Engineer: A binder to this site on an RNA helicase from Pseudomonadota faces a mixed surface: charged and amide groups that are costly to strip of water lie beside aromatic and aliphatic side chains. How does a nanobody cope with both?

The target sequence is: MNELDTVVDWMLIRLNQDTCLYQDDVIDYLIKANLEHLTAENAEGNQVLRDKVLAVFKQKTLDDVVWVQRGLYWRFRVLEDEPSRMARW

The starting nanobody is: QLQLVESGGGLVQAGGSLRLSCTASGSASRMGWFRQGPGKEREFVAVISVSSGTTYYVDSVKGRFTISRDNAKNTLYLQMNSLKSEDTAVYYCAAIGLGPNPGWDYWGKGTRVTVSS

Co-folded model of the target and the binder:
């Protein structure tokens, strides 16, 4: 099992346990697991997950999960959500 | 408001099988199984989306456990095959309601599974 699958499995377990998953918690896990090369710096200079991690996560969560931009976390979709993986709050 | 009642737990030898059931009194968006082993925190095992039928499993049970649901009976199942001693736990049925804040707010009382060698 490659390191991408390991990281995304950890993310999915946490998401299913807590019903939400903060990007900062994933980054903290990566740093502690010696996997910081799976993070990157965005245009504003903030540490974020690399696109290849996000792509696998998107593939495994499909339409069931949304990114909440104001809180920097993922949660399960609700009926009130727009047909997008993105929610403002 | 939403009540969940588990059944099907018991004592089984390693390598054996059990099928857990959970009857729900109402509607949920997701239903799942959690388990708590002796001296451990409760951990996620498997989930099914009620509307789509999509499932996800913790890696330690993939290929051995199957979550399913009978819509007509409003009953959730967990088929557990190739049981191991580390599967010994109290198994809890849980549900996420239909409200705007998705959370595991509804829990059964649990059913005990003991896997002996």
């Amino acid at each position: 099992m490659n390191e991408l699958d390991t990281v995304v499995d950890w993310m999915l377990i946490r998401l299913n346990q807590d019903t939400c998953l903060y990007q900062d918690d994933v980054i903290d896990y990566l740093i502690k697991a010696n996997l910081e090369h799976l993070t990157a710096e965005n245009a504003e200079g903030n540490q974020v997950l690399r696109d290849k991690v996000l792509a696998v996560f998107k593939q495994k969560t499909l339409d069931d999960v949304v990114w909440v931009q104001r809180g920097l976390y993922w949660r399960f979709r609700v009926l009130e959500d727009e047909p997008s993986r993105m929610a403002r709050w | 408001q939403l009540q969940l009642v588990e059944s099907g737990g018991g004592l089984v030898q390693a390598g054996g099988s059990l099928r857990l059931s959970c009857t729900a009194s109402g509607s949920a968006s997701r239903m799942g199984w959690f388990r708590q082993g002796p001296g451990k925190e409760r951990e996620f095992v498997a989930v099914i989306s009620v509307s789509s039928g999509t499932t996800y499993y913790v890696d330690s049970v993939k290929g051995r456990f199957t979550i399913s649901r009978d819509n007509a009976k409003n009953t959730l199942y967990l088929q557990m095959n190739s049981l191991k001693s580390e599967d010994t736990a109290v198994y809890y049925c849980a549900a996420i309601g239909l409200g705007p804040n998705p959370g595991w707010d509804y829990w059964g009382k649990g059913t005990r599974v003991t896997v002996s060698s």

Analyst: Every structure and binding effect I describe is computed, not measured. Edits are always to the binder, and numbering runs sequentially along each chain, with no antibody scheme.

Engineer: The first step pairs V47I with G103A. Is that an improvement over the start?

Analyst: No, predicted binding is on par, so the start stays. The larger Ile47 rests against target Asn16, which valine only grazes, while Ala103, like glycine, hardly reaches target Thr19. Binder Tyr56 switches its hydrogen bond from target Asp9 to Asp64, with no net benefit.

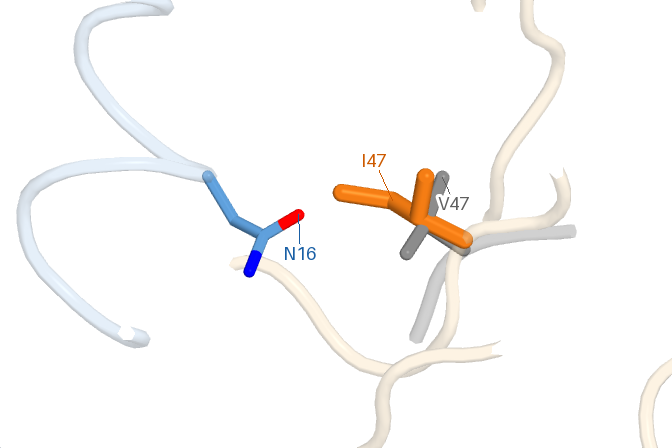
V47I beside target Asn16, with the old side chain gray, the new one orange and target residues blue. The close-ups each come from a single predicted structure, whose polar contacts are dashed; only those that persist from model to model count as bonds in the text.

Engineer: Would Y56L compromise the binder's hold?

Analyst: Unlikely; the modelled hold stays about the same. Leucine gives up the hydrogen bond to target Asp9 but lies against Leu12 and Asn16 on that helix, so packing may compensate. The edit is not kept.

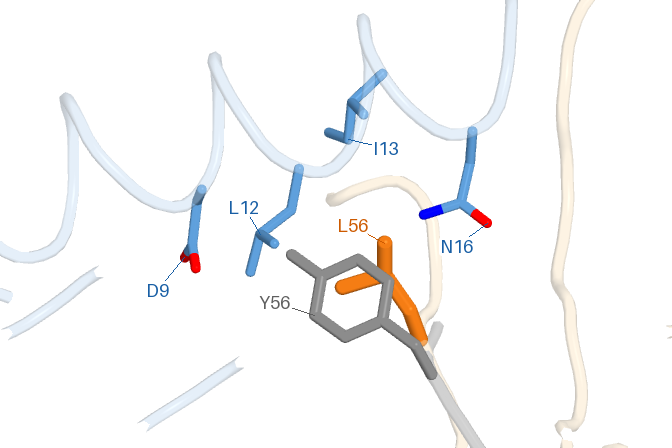
Y56L with target Asp9, Leu12, Ile13 and Asn16.

Engineer: If a variant with R30Y and I96G were built, would it beat the start?

Analyst: Probably not; it is predicted to fall short. Binder Arg30 forms a salt bridge with target Asp64, and both it and Ile96 lean on target Phe76. With both replaced, the binder has no reliable placement, and neither edit can be blamed alone.

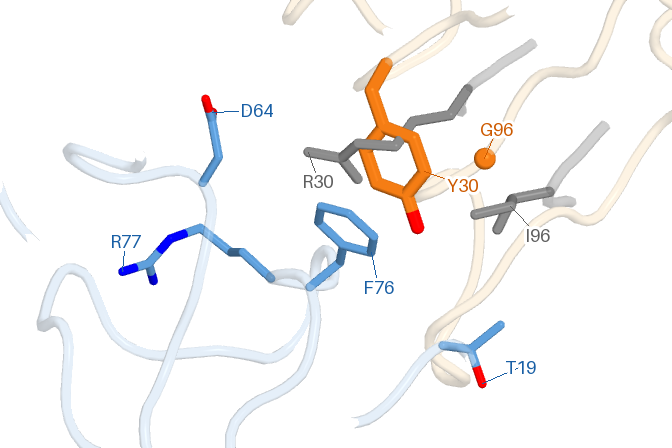
R30Y and I96G with target Thr19, Asp64, Phe76 and Arg77.

Engineer: Would Y56G with G103Y be a gain or a loss?

Analyst: A predicted loss, with no dependable structure. Glycine removes the side chain that meets target Asp9 and Leu12, while tyrosine adds bulk near target Thr19. Either could be responsible.

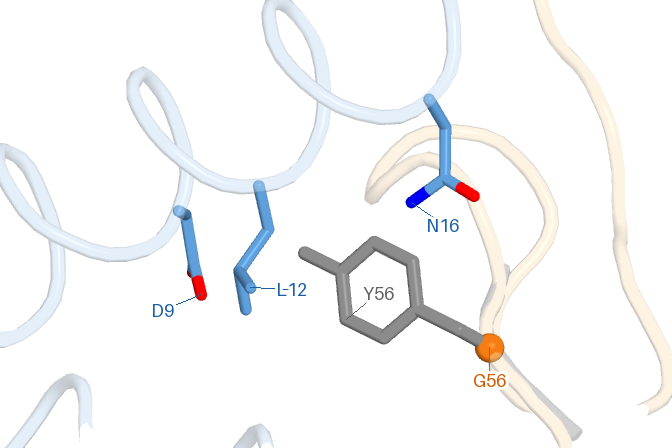
Y56G with target Asp9, Leu12 and Asn16.

Engineer: Would you keep or drop T54N with Y56K?

Analyst: Drop it; computed binding suffers. Binder Thr54 only brushes target Asp64, so Tyr56 has more contacts to lose, but the variant's position is too uncertain to separate the edits.

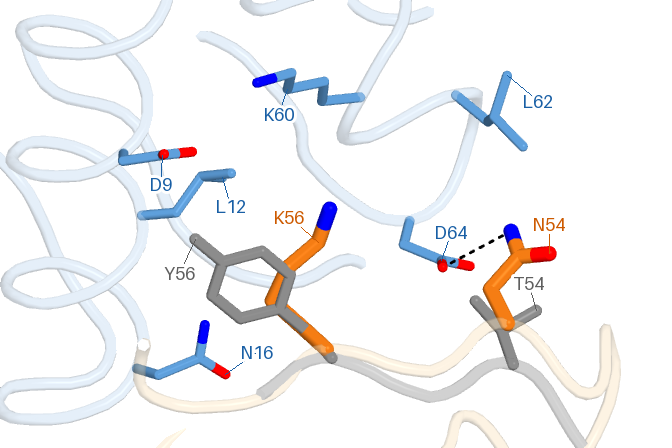
T54N and Y56K with target Asp9, Leu12, Asn16 and Asp64.

Engineer: Does R30N with W104Y improve on the start?

Analyst: No, it is a predicted step backward. Binder Trp104 hydrogen-bonds to the backbone of target Asn16 and covers target Thr19. Replacing it along with the salt-bridging Arg30 disturbs two separate patches, and no convincing complex emerges.

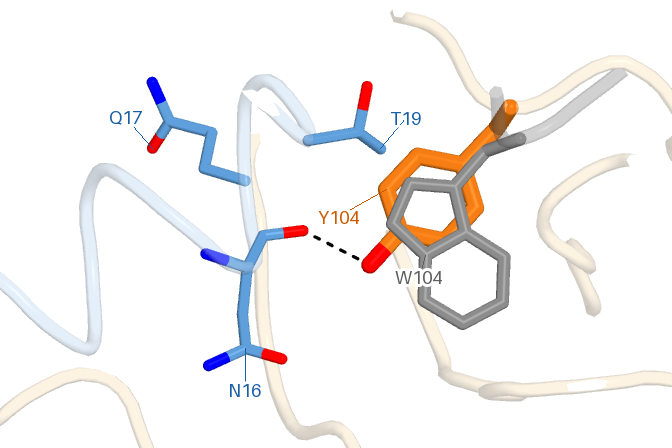
W104Y with target Asn16, Gln17 and Thr19.

Engineer: Would Y56S with I96L weaken the hold?

Analyst: Unlikely; it is expected to stay level, so the start remains. Leu96 meets target Phe76 as isoleucine does. Ser56 loses the bond to target Asp9 and scarcely reaches Leu12, but binder Phe44 gains a backbone hydrogen bond with target Gln17, which may offset that.

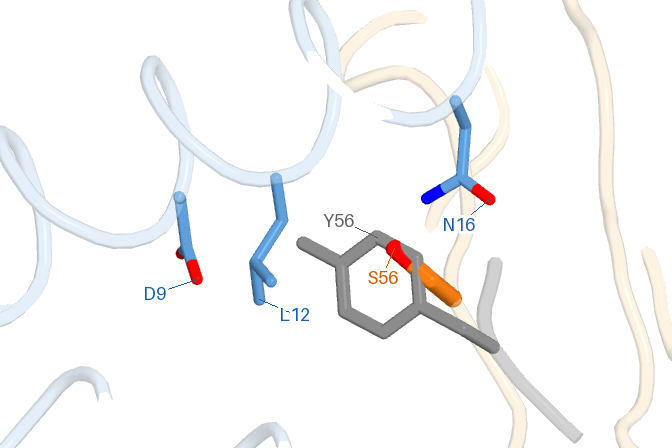
Y56S with target Asp9, Leu12 and Asn16.

Engineer: Would R30Q alone, if built, beat the start?

Analyst: Probably not; it falls short in the prediction and has no trustworthy placement. Glutamine is shorter than arginine and neutral, so it cannot make the salt bridge to target Asp64 and probably offers target Phe76 too little surface in exchange.

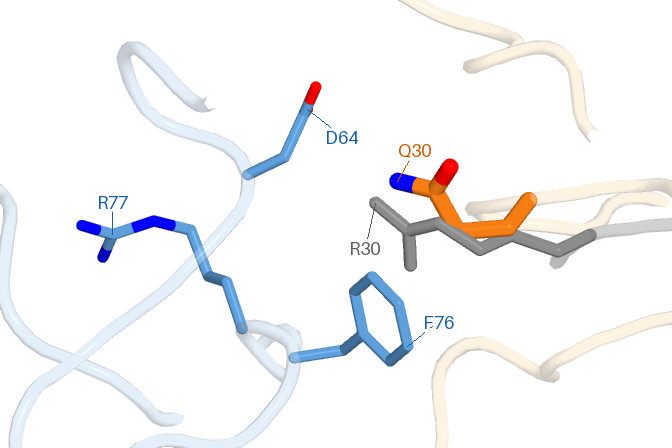
R30Q with target Asp64, Phe76 and Arg77.

Engineer: Is W104Q a gain or a loss?

Analyst: A computed loss, leaving the binding mode unresolved. Glutamine can donate a hydrogen bond, but it lacks the rigid indole, which presumably aims a donor at the backbone of target Asn16 while covering Thr19.

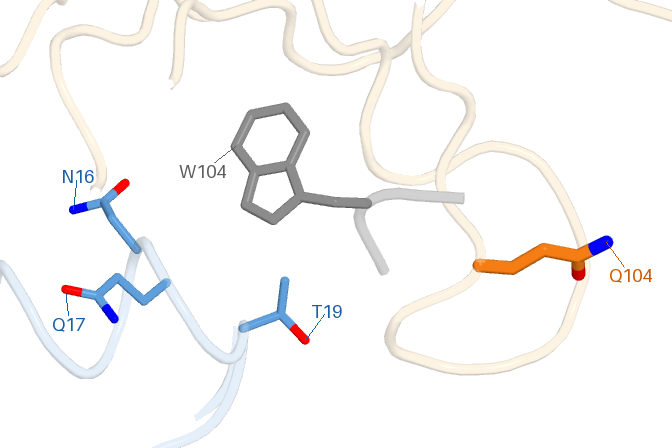
W104Q laid onto the earlier design's pose, with target Asn16, Gln17 and Thr19.

Engineer: Keep or drop I96K?

Analyst: Keep it; predicted binding improves greatly, making this the best design so far. Ile96 contacts target Phe76, whereas Lys96 lies against target Thr19. Binder Arg42 and Phe44 gain backbone hydrogen bonds with target Gln17, although the bonds from binder Tyr56 to target Asp9 and binder Pro102 to target Thr19 disappear. Lysine makes no salt bridge, so I infer that its long, flexible chain and polar tip let the interface settle differently.

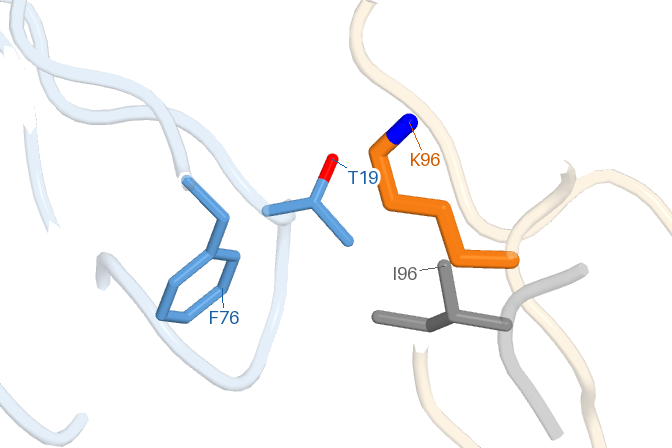
I96K with target Thr19 and Phe76.

Engineer: Is adding R30W an improvement over that design?

Analyst: Yes, a predicted improvement, and it carries forward. In the Lys96 design, Arg30 touches target Phe76 but no longer has its salt bridge. Trp30 spans target Asp64 and Phe76 and hydrogen-bonds to the backbone of Arg77, suggesting that a broad ring with a donor suits this partly polar patch. Binder Ser52 and Thr54 also gain bonds to target Asp64, while binder Pro100 leaves target Arg75 and Val78.

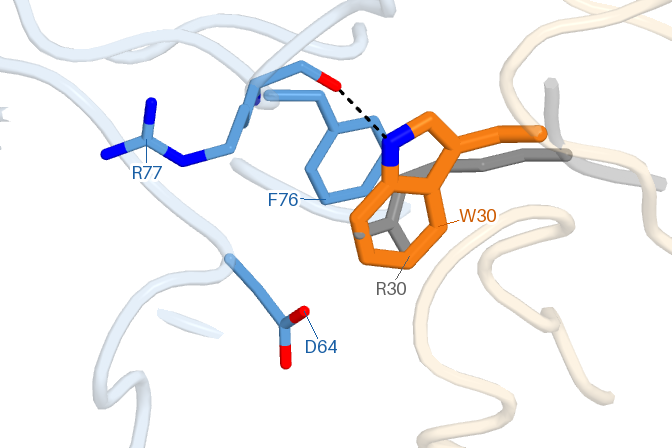
R30W with target Asp64, Phe76 and Arg77.

Engineer: Would T54K compromise the hold?

Analyst: Unlikely; the computed hold hardly moves, and the edit is not adopted at this step. Lys54 stays against target Asp64 but loses threonine's hydrogen bond. Opposite charges placed near each other do not guarantee a salt bridge.

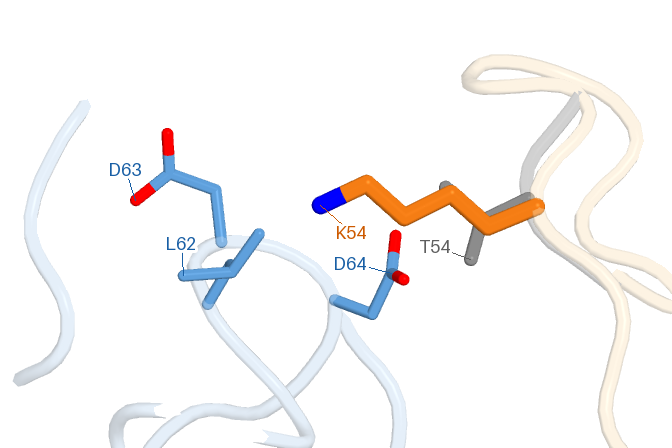
T54K with target Leu62, Asp63 and Asp64.

Engineer: If S29I with Y56R were built, would it beat the best design so far?

Analyst: Probably not; it is predicted to fall far short. Ile29 gains packing against target Val78. Tyr56, however, by now rests on target Asn16 and bonds to Asp64, and arginine trades both for a hydrogen bond to Asn16. Binder Pro100 also loses touch with target Glu80. The missing ring is a plausible cause, but the edits are not separated.

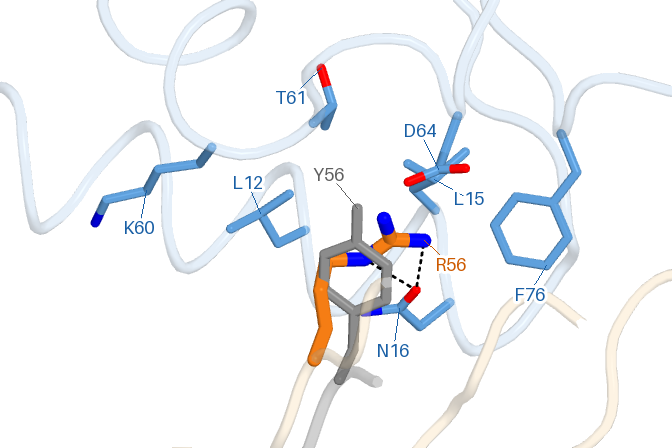
Y56R with target Leu12, Asn16, Lys60 and Asp64.

Engineer: Would W104S be a gain or a loss?

Analyst: A large predicted loss. Trp104 now bonds to the backbone of target Asn16 and Gln17 and sits against Thr19 and Phe76. Serine is probably far too small to bridge them, and the variant finds no credible docked position.

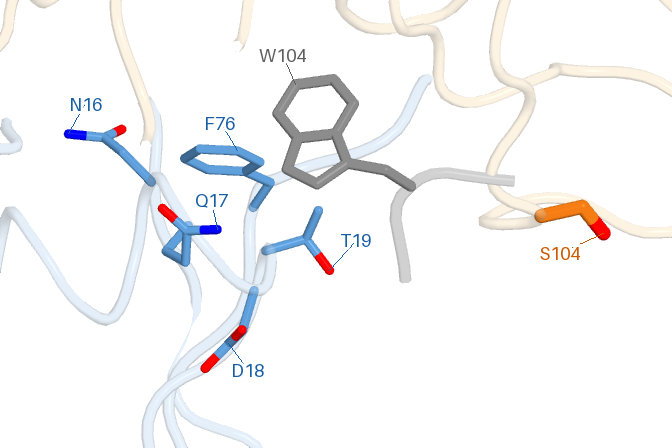
W104S laid onto the earlier design's pose, with target Asn16, Gln17, Thr19 and Phe76.

Engineer: Would you keep Y56D with P102H?

Analyst: Drop it; modelled binding suffers badly, and the arrangement becomes uncertain. Asp56 would put a negative charge near target Asp64, while histidine replaces a rigid proline that fits against target Cys20 and Tyr73. Either change could do the harm.

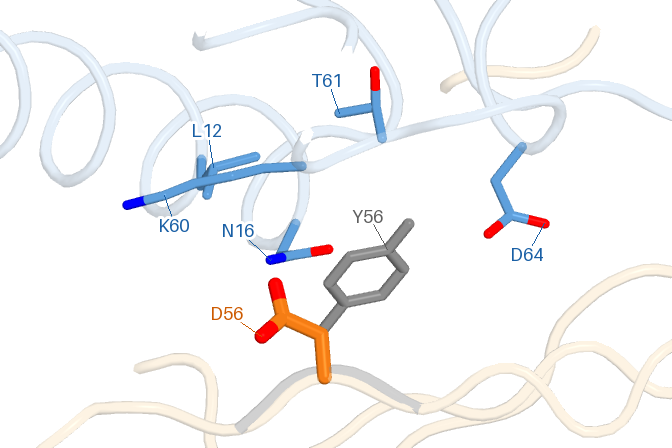
Y56D laid onto the earlier design's pose, with target Asn16, Lys60 and Asp64.

Engineer: Is S52T an improvement?

Analyst: No, it is on par in the prediction, so Ser52 stays. Threonine loses the hydrogen bond to target Asp64 and only skims it, suggesting that this bond is dispensable when the carboxylate has other partners.

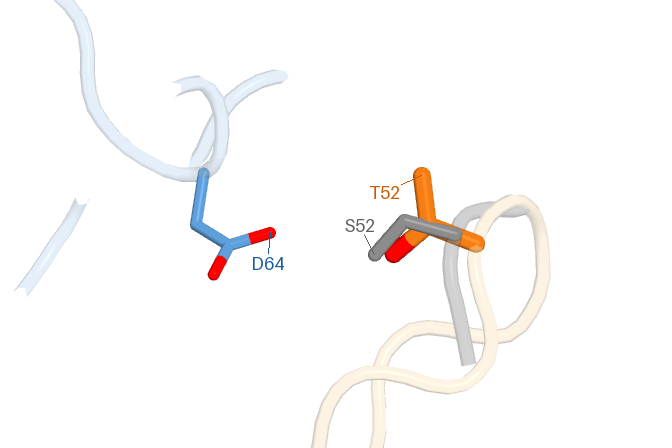
S52T with target Asp64.

Engineer: Would W30K loosen the hold?

Analyst: Yes, it is expected to, so Trp30 stays. Lysine still meets target Phe76 but gives up the contact with Asp64 and the bond to the Arg77 backbone. Binder Ser52 and Tyr56 lose their bonds to target Asp64 too, so the indole may help organize its neighbors.

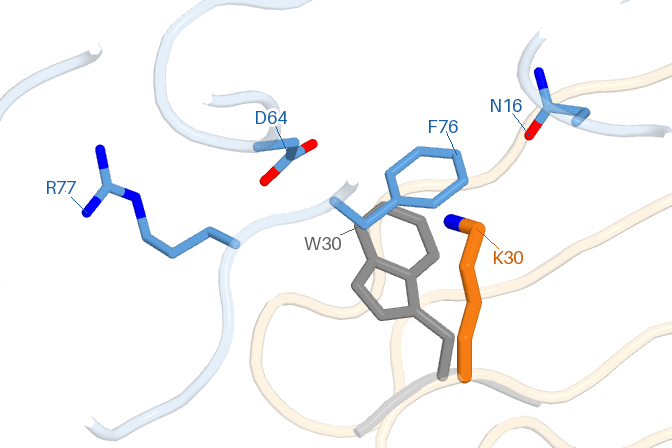
W30K with target Asn16, Asp64, Phe76 and Arg77.

Engineer: Assuming T54K with G99S were built, would it beat the best design so far?

Analyst: Most likely yes, the prediction says, and both edits carry forward. Lys54 again lies against target Asp64, and Ser99, like glycine, scarcely meets target Val78, so their own contacts explain little. Elsewhere, binder Ser29 bonds to the backbone of target Leu79, binder Ser49 bonds to target Asp64, and binder Lys96 reaches target Phe76. Since T54K alone is neutral, G99S seems to make the difference, by itself or with Lys54, perhaps by restricting its loop.

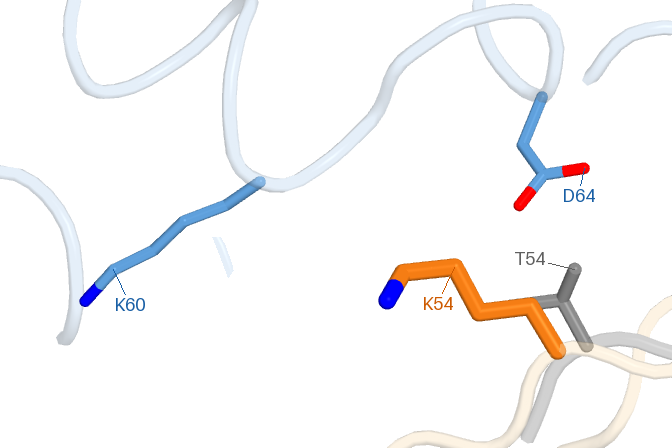
T54K with target Lys60 and Asp64.

Engineer: Is S49H with K96V a gain or a loss?

Analyst: A predicted loss, so neither is kept. His49 retains the bond to target Asp64 and adds packing and a bond to the backbone of target Arg77. Val96 keeps target Phe76 but no longer reaches Thr19 or Val78, and the backbone bond between binder Gly103 and target Asp18 disappears. Shortening residue 96 may outweigh the histidine's new contacts, though neither edit is isolated.

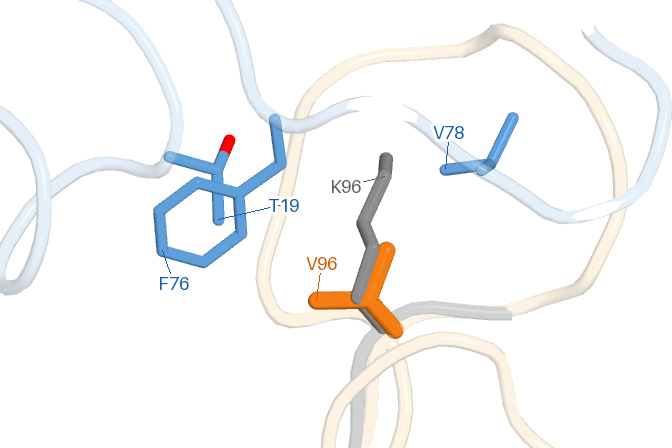
K96V with target Thr19, Phe76 and Val78.

Engineer: Which design is best overall?

Analyst: The one carrying R30W, T54K, I96K and G99S. It is predicted to bind far better than the start, and its interface is modelled with confidence.

Its sequence is: QLQLVESGGGLVQAGGSLRLSCTASGSASWMGWFRQGPGKEREFVAVISVSSGKTYYVDSVKGRFTISRDNAKNTLYLQMNSLKSEDTAVYYCAAKGLSPNPGWDYWGKGTRVTVSS

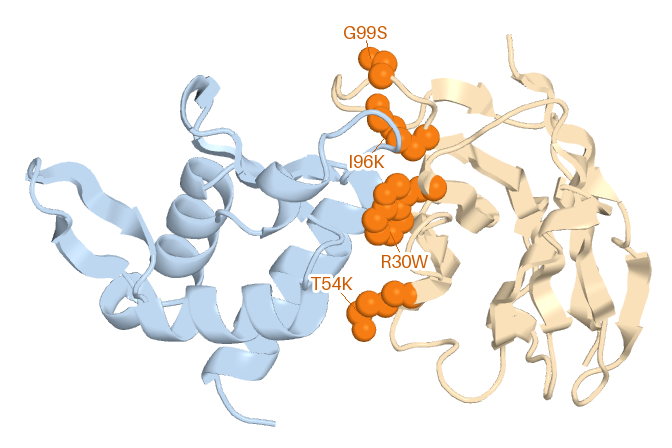
The whole final complex, with the target pale blue, the binder pale orange and side chains that differ from the start as orange spheres.

Engineer: What does this target want from a binder?

Analyst: The predictions favor tryptophan at binder positions 30 and 104, each combining broad packing with hydrogen bonding to the target backbone, at Arg77 for the first and Asn16 and Gln17 for the second. Both touch target Phe76. At binder position 96 they favor lysine, whose long chain reaches target Thr19, Phe76 and Val78, over branched hydrophobic residues.

Around target Asp64, the favored design offers hydroxyls from Ser49, Ser52 and Tyr56, though the Ser52 bond appears expendable. Binder Phe44 covers target Ile13, Asn16 and Gln17, and binder Pro102 meets target Cys20 and Tyr73. Ser99 is favored in the company of Lys54.

The predictions argue against shrinking either tryptophan. They also suggest caution with glycine or a charge at binder position 56, although those substitutions appear only in paired edits, and leucine or serine is tolerated there early on. Here they favor shape and well-placed hydrogen bonds over simply setting a positive charge beside an acidic residue.